# Mutants of a nanobody against an SRPBCC domain protein

The surface this nanobody covers is made mostly of β-strands, where small side chains lie among charged arginines and glutamates. It belongs to an SRPBCC domain-containing protein from Micromonosporaceae.

Target sequence, possibly one domain of the protein: MREISAVVQIAAPPARVWQTLTDFASFPAWNPFIRRAEGPLVVGGRLRITLRLGRVPVPLRPRVTAVVEPRQLRWLARLAVPGLFDVDRRFALEPAGPDGCRFHQAETAHGLLAPVLMPLLRRPIRRGYLQLNTALRNRVEQTG

Starting nanobody: EVQLVESGGGLVQAGGSLRLSCVASGITISNGLMAWYRQPPGNERDWVATIFDESTNYADSVKGRFTVSRDNAKNTLYLQMNSLEPEDTATYYCWDFFGDIWGQGTLVTVSS

Folding the sequences together gives this model.
């Protein structure tokens, strides 16, 4: 119950999916789940992102933990102090033939509040993942 | 040095079951994206299944019959294949996505 994940097949290679996923300036135009993102996309970098959970904006300042173009993006978001509620968010762009990509999103929650908060947040977060998946696929396949 | 070694292939009658193993060395597979692919005789490699953290995904042709799993203590990826059909005949490979490393393959032959 501590993990949330989703996957979508996209008719474009990982490199093109990566370009759209990391073009943070474009997010307000197409990304219904991550409405804003800014900051250095390098390991150790601090990002400022705004999620949309239903109609509620949720600001986060995650720390980037992995950037391996065009394959992997990973970050860690913490509520207040380490160990209270920590969310390890992962994106993976698995090749699916020469012209395709399986786009994976996953997150694992840790900390004292995870058993309480994750059951409450699972549905709106997973819905956001599915909305992002559809929007990313549509944008990448239209601009291809 | 990362190595993947598949085993468990063999000859089996249609309707039977096999469990393939892929032993990893040089990486910890518990946090990786791992996949099974297969190459039927005279054909290109086809995707079979992927495991990423606790998320599993399957090709339509094997969904409901095959199960991918891993054993972190043995650093081993498994593919449980049930209700095997002659079209499942192929050399099966495991793949470590982040390292881009393939195993040598293990042959599965399903007789009718």
């Amino acid at each position: 119950m501590r993990e949330i994940s989703a996957v979508v097949q996209i008719a474009a290679p990982p490199a093109r999916v990566w370009q759209t996923l990391t073009d943070f300036a474009s997010f307000p135009a197409w990304n219904p789940f991550i409405r804003r993102a800014e900051g250095p996309l390098v390991v150790g970098g601090r990002l400022r992102i705004t999620l949309r959970l239903g109609r509620v904006p949720v600001p986060l300042r995650p720390r980037v933990t992995a950037v391996v173009e065009p394959r992997q993006l990973r970050w860690l978001a913490r509520l207040a102090v380490p160990g209270l509620f920590d969310v390890d968010r992962r994106f993976a762009l698995e090749p699916a033939g020469p012209d395709g990509c399986r786009f994976h999103q996953a997150e694992t929650a840790h900390g004292l509040l995870a058993p309480v908060l994750m059951p409450l947040l699972r549905r709106p977060i997973r819905r956001g993942y599915l909305q992002l998946n559809t929007a990313l696929r549509n944008r990448v396949e239209q601009t291809g | 040095e990362v190595q993947l070694v598949e085993s468990g292939g063999g000859l089996v009658q249609a309707g039977g079951s096999l469990r393939l193993s892929c032993v990893a060395s040089g990486i910890t597979i518990s946090n990786g994206l791992m996949a099974w692919y297969r190459q039927p005789p005279g054909n290109e490699r086809d995707w079979v299944a992927t495991i990423f953290d606790e998320s599993t995904n399957y090709a339509d042709s094997v969904k409901g019959r095959f199960t991918v799993s891993r054993d972190n203590a043995k650093n081993t990826l498994y593919l449980q294949m049930n209700s095997l059909e002659p079209e499942d005949t192929a050399t099966y490979y495991c793949w470590d996505f982040f390292g881009d490393i393939w195993g040598q393959g293990t042959l599965v032959t399903v007789s009718s």

All structures here, and all verdicts on whether a swap strengthens, weakens or preserves binding, are computed rather than measured. Residues are numbered sequentially along each chain, not by an antibody scheme. Each mutant is compared with the baseline, the best design so far, which at first is the starting nanobody.

1. Would dropping D100K from the panel mean missing a better binder? No, binding is predicted to decline, so it is dropped. The binder's Asp100, in CDR3, only grazes the target's Arg71, and with lysine there the nanobody cannot be placed reliably. A positive charge replacing a negative one beside an arginine is the likely trouble.

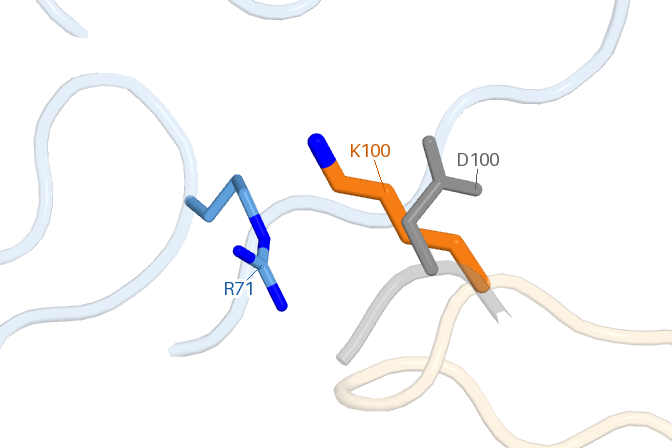
D100K beside the target's Arg71, with the old side chain in gray, the new one in orange and the target's residues in blue. The close-ups each come from a single predicted structure, whose polar contacts are dashed; the description keeps to bonds found in a majority of the models.

2. Following T50K, how does the binder compare with the baseline? It is predicted to bind worse, and Thr50 stays. This CDR2 threonine rests against the target's Glu94 and hydrogen-bonds to it, whereas the mutant yields no trustworthy model of the complex. Lysine could in principle pair with glutamate, but it may be too long for a site that suits a short hydroxyl side chain.

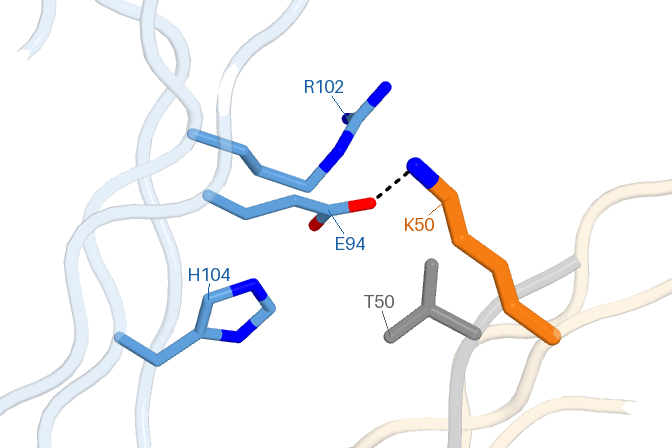
T50K with the target's Glu94, Arg102 and His104.

3. Should we worry about what W95R does to binding? Yes, binding is predicted to worsen, and the swap is set aside. The binder's Trp95, in CDR3, makes only glancing contact with the target's Glu94 and Pro95, yet the arginine mutant has no dependable placement. Such light contacts do not explain the loss; perhaps the tryptophan supports the shape of its own loop.

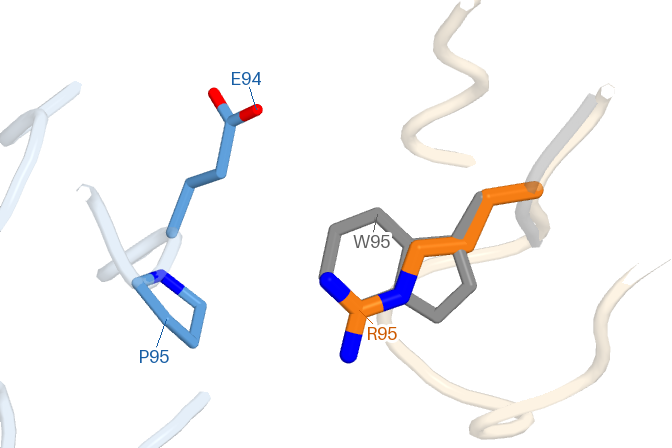
W95R laid onto the earlier design's pose, with the target's Glu94 and Pro95.

4. F52M: keep or toss? Toss, since modelled binding worsens. In CDR2, the binder's Phe52 lies against the target's Arg90, Ala92, His104 and Ala106. With methionine, the binder's position becomes uncertain. Both side chains are hydrophobic, which suggests that this patch also favors the breadth and rigidity of a ring.

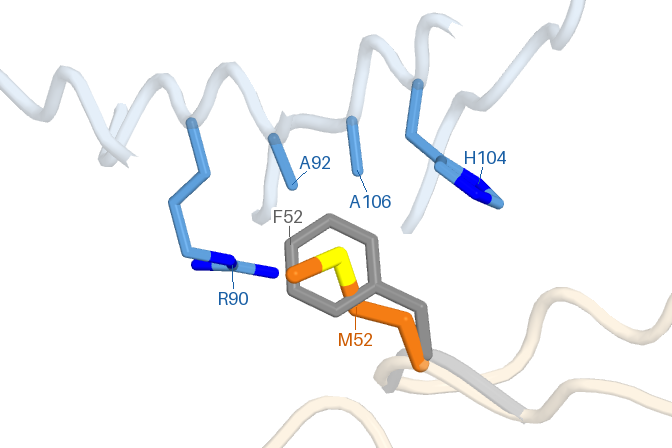
F52M laid onto the earlier design's pose, with the target's Arg90, Ala92, His104 and Ala106.

5. If we leave out F97D, do we miss a better binder? No, it is expected to bind less well, so Phe97 remains. This CDR3 residue makes a backbone hydrogen bond with the target's Arg71 and nestles among Arg71, Leu93, Glu94 and Pro95. No convincing complex emerges for the mutant. Aspartate probably cannot replace the ring's nonpolar contact, and it would bring a negative charge near Glu94.

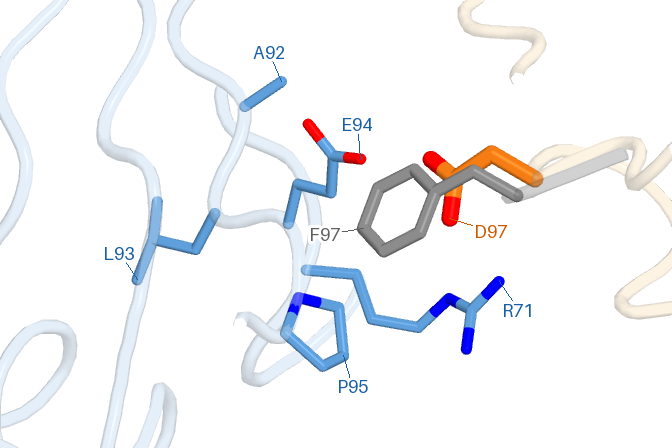
F97D laid onto the earlier design's pose, with the target's Arg71 and Ala92 through Pro95.

6. After N31D, where does the binder stand against the baseline? It is predicted to bind better and becomes the new baseline. The binder's Asn31, in CDR1, has no lasting contact with the target, while Asp31 brushes the target's Arg74 and Arg90. The swap adds a negative charge with little change in shape, so attraction to these arginines is a plausible reason, though the contacts are light.

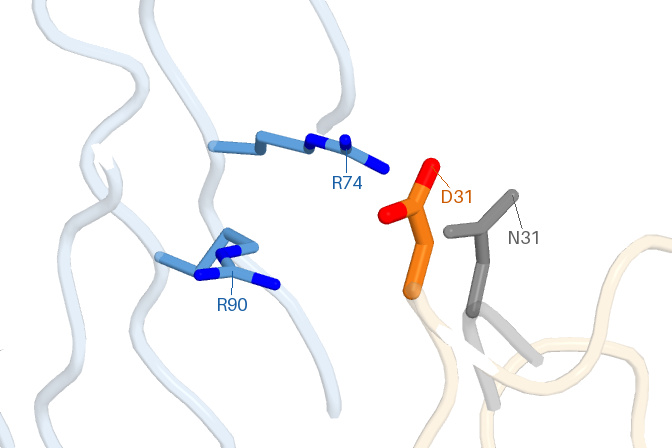
N31D with the target's Arg74 and Arg90.

7. With Asp31 in place, is D100K a cause for concern? Yes, predicted binding is far worse, and Asp100 is retained. In this baseline the CDR3 aspartate forms a salt bridge with the target's Arg71, and the lysine mutant again finds no reliable fit. Trading an established ion pair for repulsion may explain why the penalty is larger than in the first mutant.

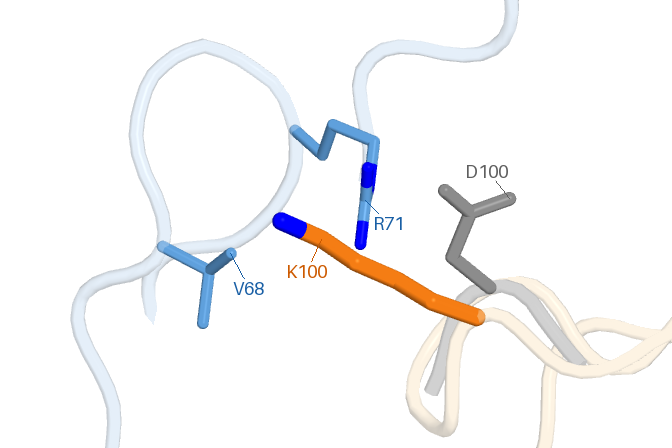
D100K laid onto the earlier design's pose, with the target's Val68 and Arg71.

8. G99R: keep or toss, as far as binding goes? Either, because computed binding is about the same; the baseline keeps Gly99. Neither glycine nor arginine at this CDR3 position holds a steady contact with the target, which is presumably why so large a change in size and charge is tolerated.

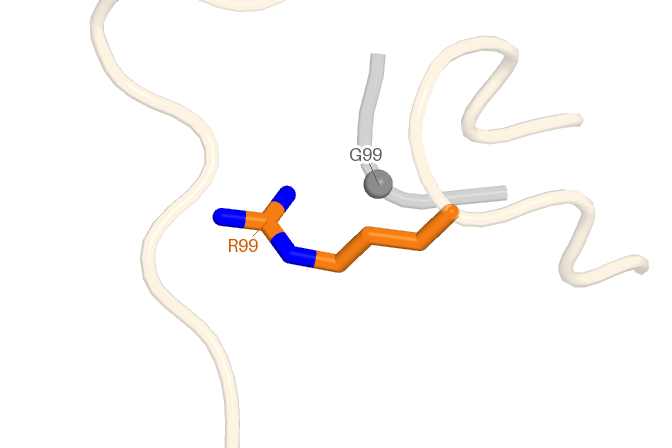
G99R, with no target residue close enough to be drawn.

9. Would passing over N57T cost us a better binder? Yes, it is predicted to bind better, and it joins N31D in the baseline. The binder's Asn57, in CDR2, only skims the target's Val7 and His104, whereas Thr57 settles against Val7. Threonine's compact, branched side chain carries a methyl group that likely makes a better partner for valine than an amide does.

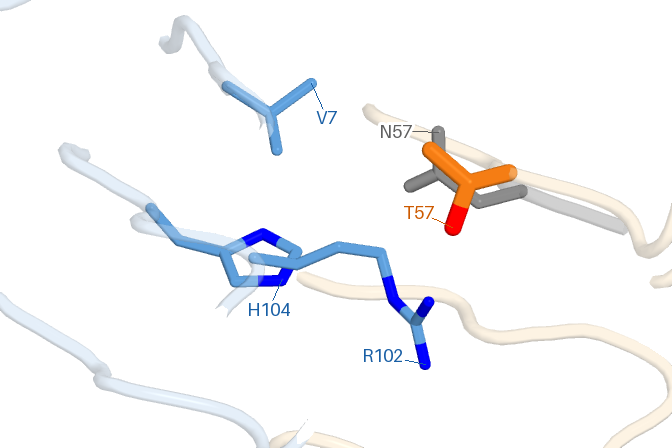
N57T with the target's Val7, Arg102 and His104.

10. How does the binder compare with the baseline once it carries F52S? It is predicted to bind far worse, so Phe52 stays. Here the CDR2 ring covers the target's Ala92, His104 and Ala106, and with serine no credible bound arrangement appears. A small polar side chain would leave that patch bare. Together with the methionine mutant, this points to a need for a large, flat hydrophobic group.

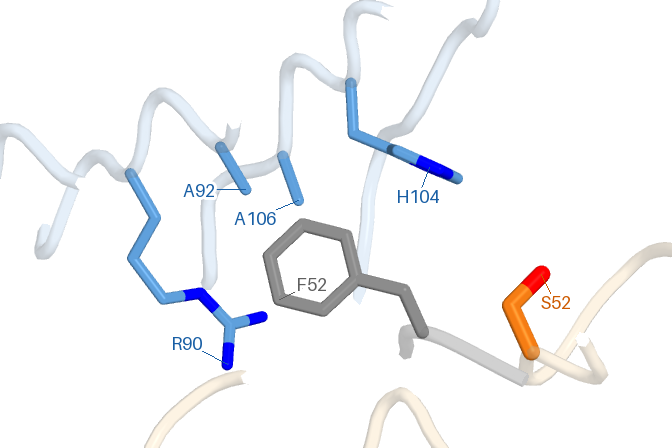
F52S with the target's Arg90, Ala92, His104 and Ala106.

11. Is there reason to worry about T57W? Yes, binding is expected to weaken, and Thr57 is kept. Tryptophan preserves this CDR2 position's contact with the target's Val7 and also reaches Arg102 and His104. Elsewhere, the binder's Asp100 regains close contact and a salt bridge with the target's Arg71, while the binder's Asp53 loses touch with the target's Ala106. The added contacts do not account for the decline; the bulky ring may nudge CDR2 out of its best fit.

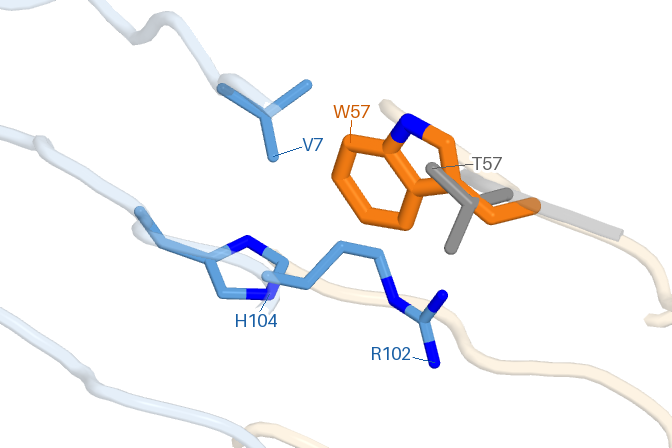
T57W with the target's Val7, Arg102 and His104.

12. Keep or toss D53Y? Keep: predicted binding improves greatly, and this mutant becomes the baseline. The binder's Asp53, in CDR2, touches the target's Glu3 and Ala106 and forms a salt bridge with Arg90, but its charge sits close to that of Glu3. Tyr53 lies against Glu3 and Ala106, extends to Thr108 and hydrogen-bonds to Arg90. The gain plausibly comes from removing repulsion while covering more surface. Other contacts shift too. The binder's Glu54 gains a backbone hydrogen bond with the target's Ser5, and its Phe98 meets Arg90, while its Leu33 and Phe52 lose contact with the target's Glu94 and Ala92, respectively.

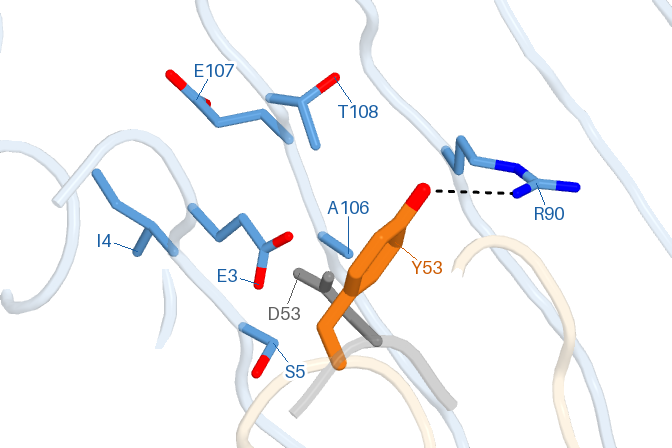
D53Y with target residues including Glu3, Arg90, Ala106 and Thr108.

13. Would dropping T50R mean overlooking a better binder? No, modelled binding falls sharply, so it is dropped. In CDR2, Arg50 replaces threonine's hydrogen bond to the target's Glu94 with a salt bridge, but it also presses against the target's like-charged Arg102. The binder's Asp31 gains a salt bridge with the target's Arg74. However, the binder's Tyr53 leaves the target's Thr108, and its Glu54 and Ser55 lose hydrogen bonds to the target's Ser5. As with lysine, a long positive side chain seems to fit poorly here.

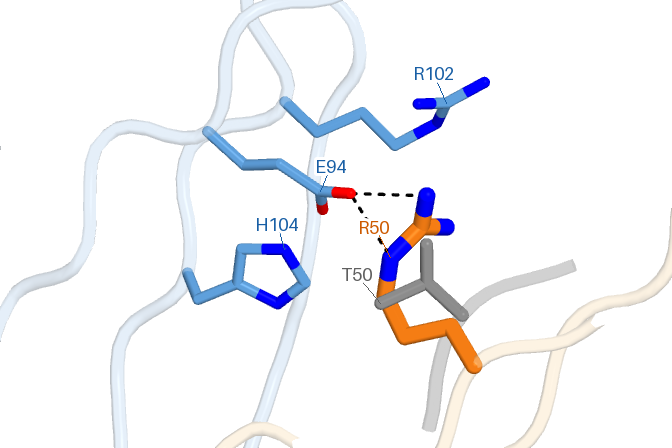
T50R with the target's Glu94, Arg102 and His104.

14. Following G32A, how does binding compare with the baseline? It is predicted to be comparable, and Gly32 remains. This CDR1 position makes no persistent contact with the target before or after the swap, so the extra methyl group appears to neither help nor obstruct.

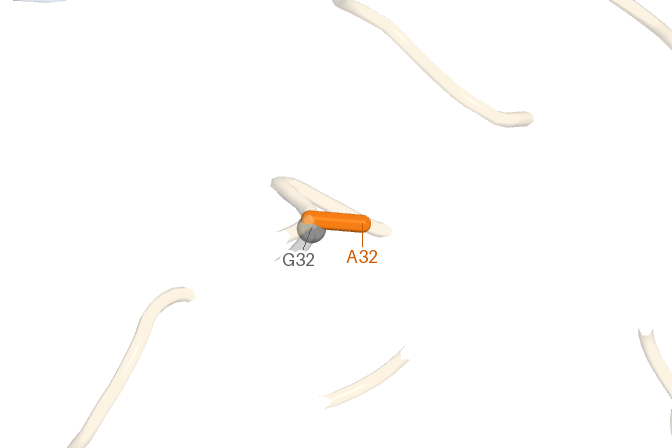
G32A, with no target residue near enough to be drawn.

15. Should we be concerned about F97K? Yes, binding is predicted to be far worse, and the baseline stands. Of the target residues that Phe97 contacts from CDR3, lysine stays seated only against Pro95. It loses Leu93, Glu94 and the backbone hydrogen bond with Arg71, and puts a positive charge near that arginine. The binder's Leu33, Phe52 and Tyr53 gain close contacts with the target's Glu94, Ala92 and Arg90, respectively, without making up the loss. Since aspartate also fares poorly, the missing ring is the likeliest common cause.

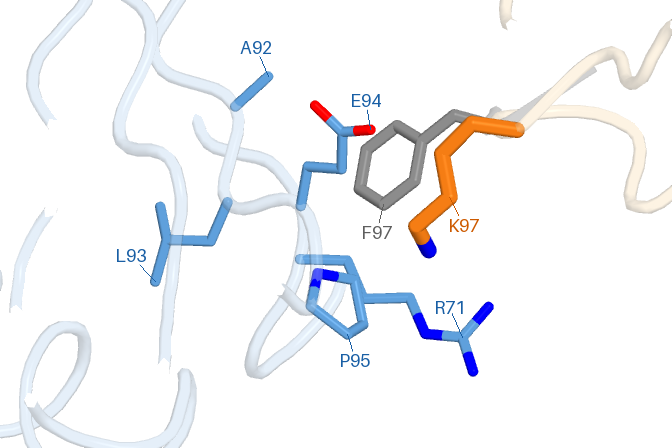
F97K with the target's Arg71 and Ala92 through Pro95.

The best design overall is N31D/D53Y/N57T. It is predicted to bind far better than the starting nanobody, and its interface is modelled with confidence.

Final sequence: EVQLVESGGGLVQAGGSLRLSCVASGITISDGLMAWYRQPPGNERDWVATIFYESTTYADSVKGRFTVSRDNAKNTLYLQMNSLEPEDTATYYCWDFFGDIWGQGTLVTVSS

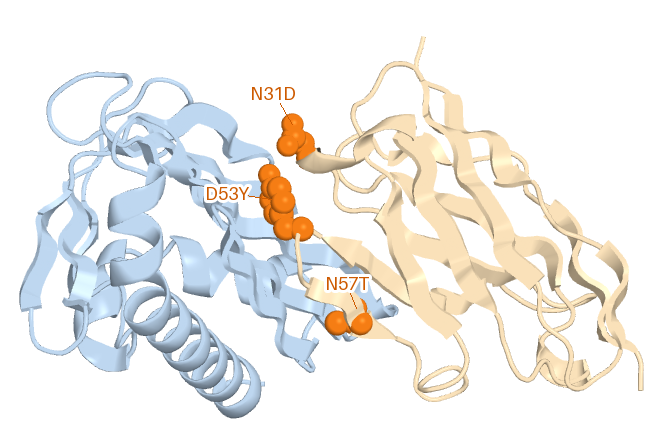
The whole final complex, with the target in pale blue, the binder in pale orange and the side chains changed by N31D/D53Y/N57T as orange spheres.

Against this target, the predictions favor aromatic side chains spread over the strands. The binder's Phe52 covers the target's Arg90, His104 and Ala106, and its Phe97 covers Arg71 and Leu93 through Pro95. Its Tyr53 offers a neutral ring beside the target's Glu3 and a hydrogen bond to Arg90.

Around these rings, they favor short side chains on the binder: threonine at 50 to hydrogen-bond with the target's Glu94, and threonine at 57 to meet Val7. Aspartate is preferred at binder position 31, which ends with a backbone hydrogen bond to the target's Arg90, and at 100, although its salt bridge with Arg71 appears in only some models. The binder's Leu33, Trp47, Glu54, Ser55 and Phe98 also line the final interface, but their preferences are untested.

The predictions disfavor replacing the binder's rings at 52, 95 or 97, placing positive side chains at 50 or 100, and putting tryptophan's bulk at 57. A new salt bridge or a wider contact does not by itself improve predicted binding, so each swap is best judged along with what its neighbors lose.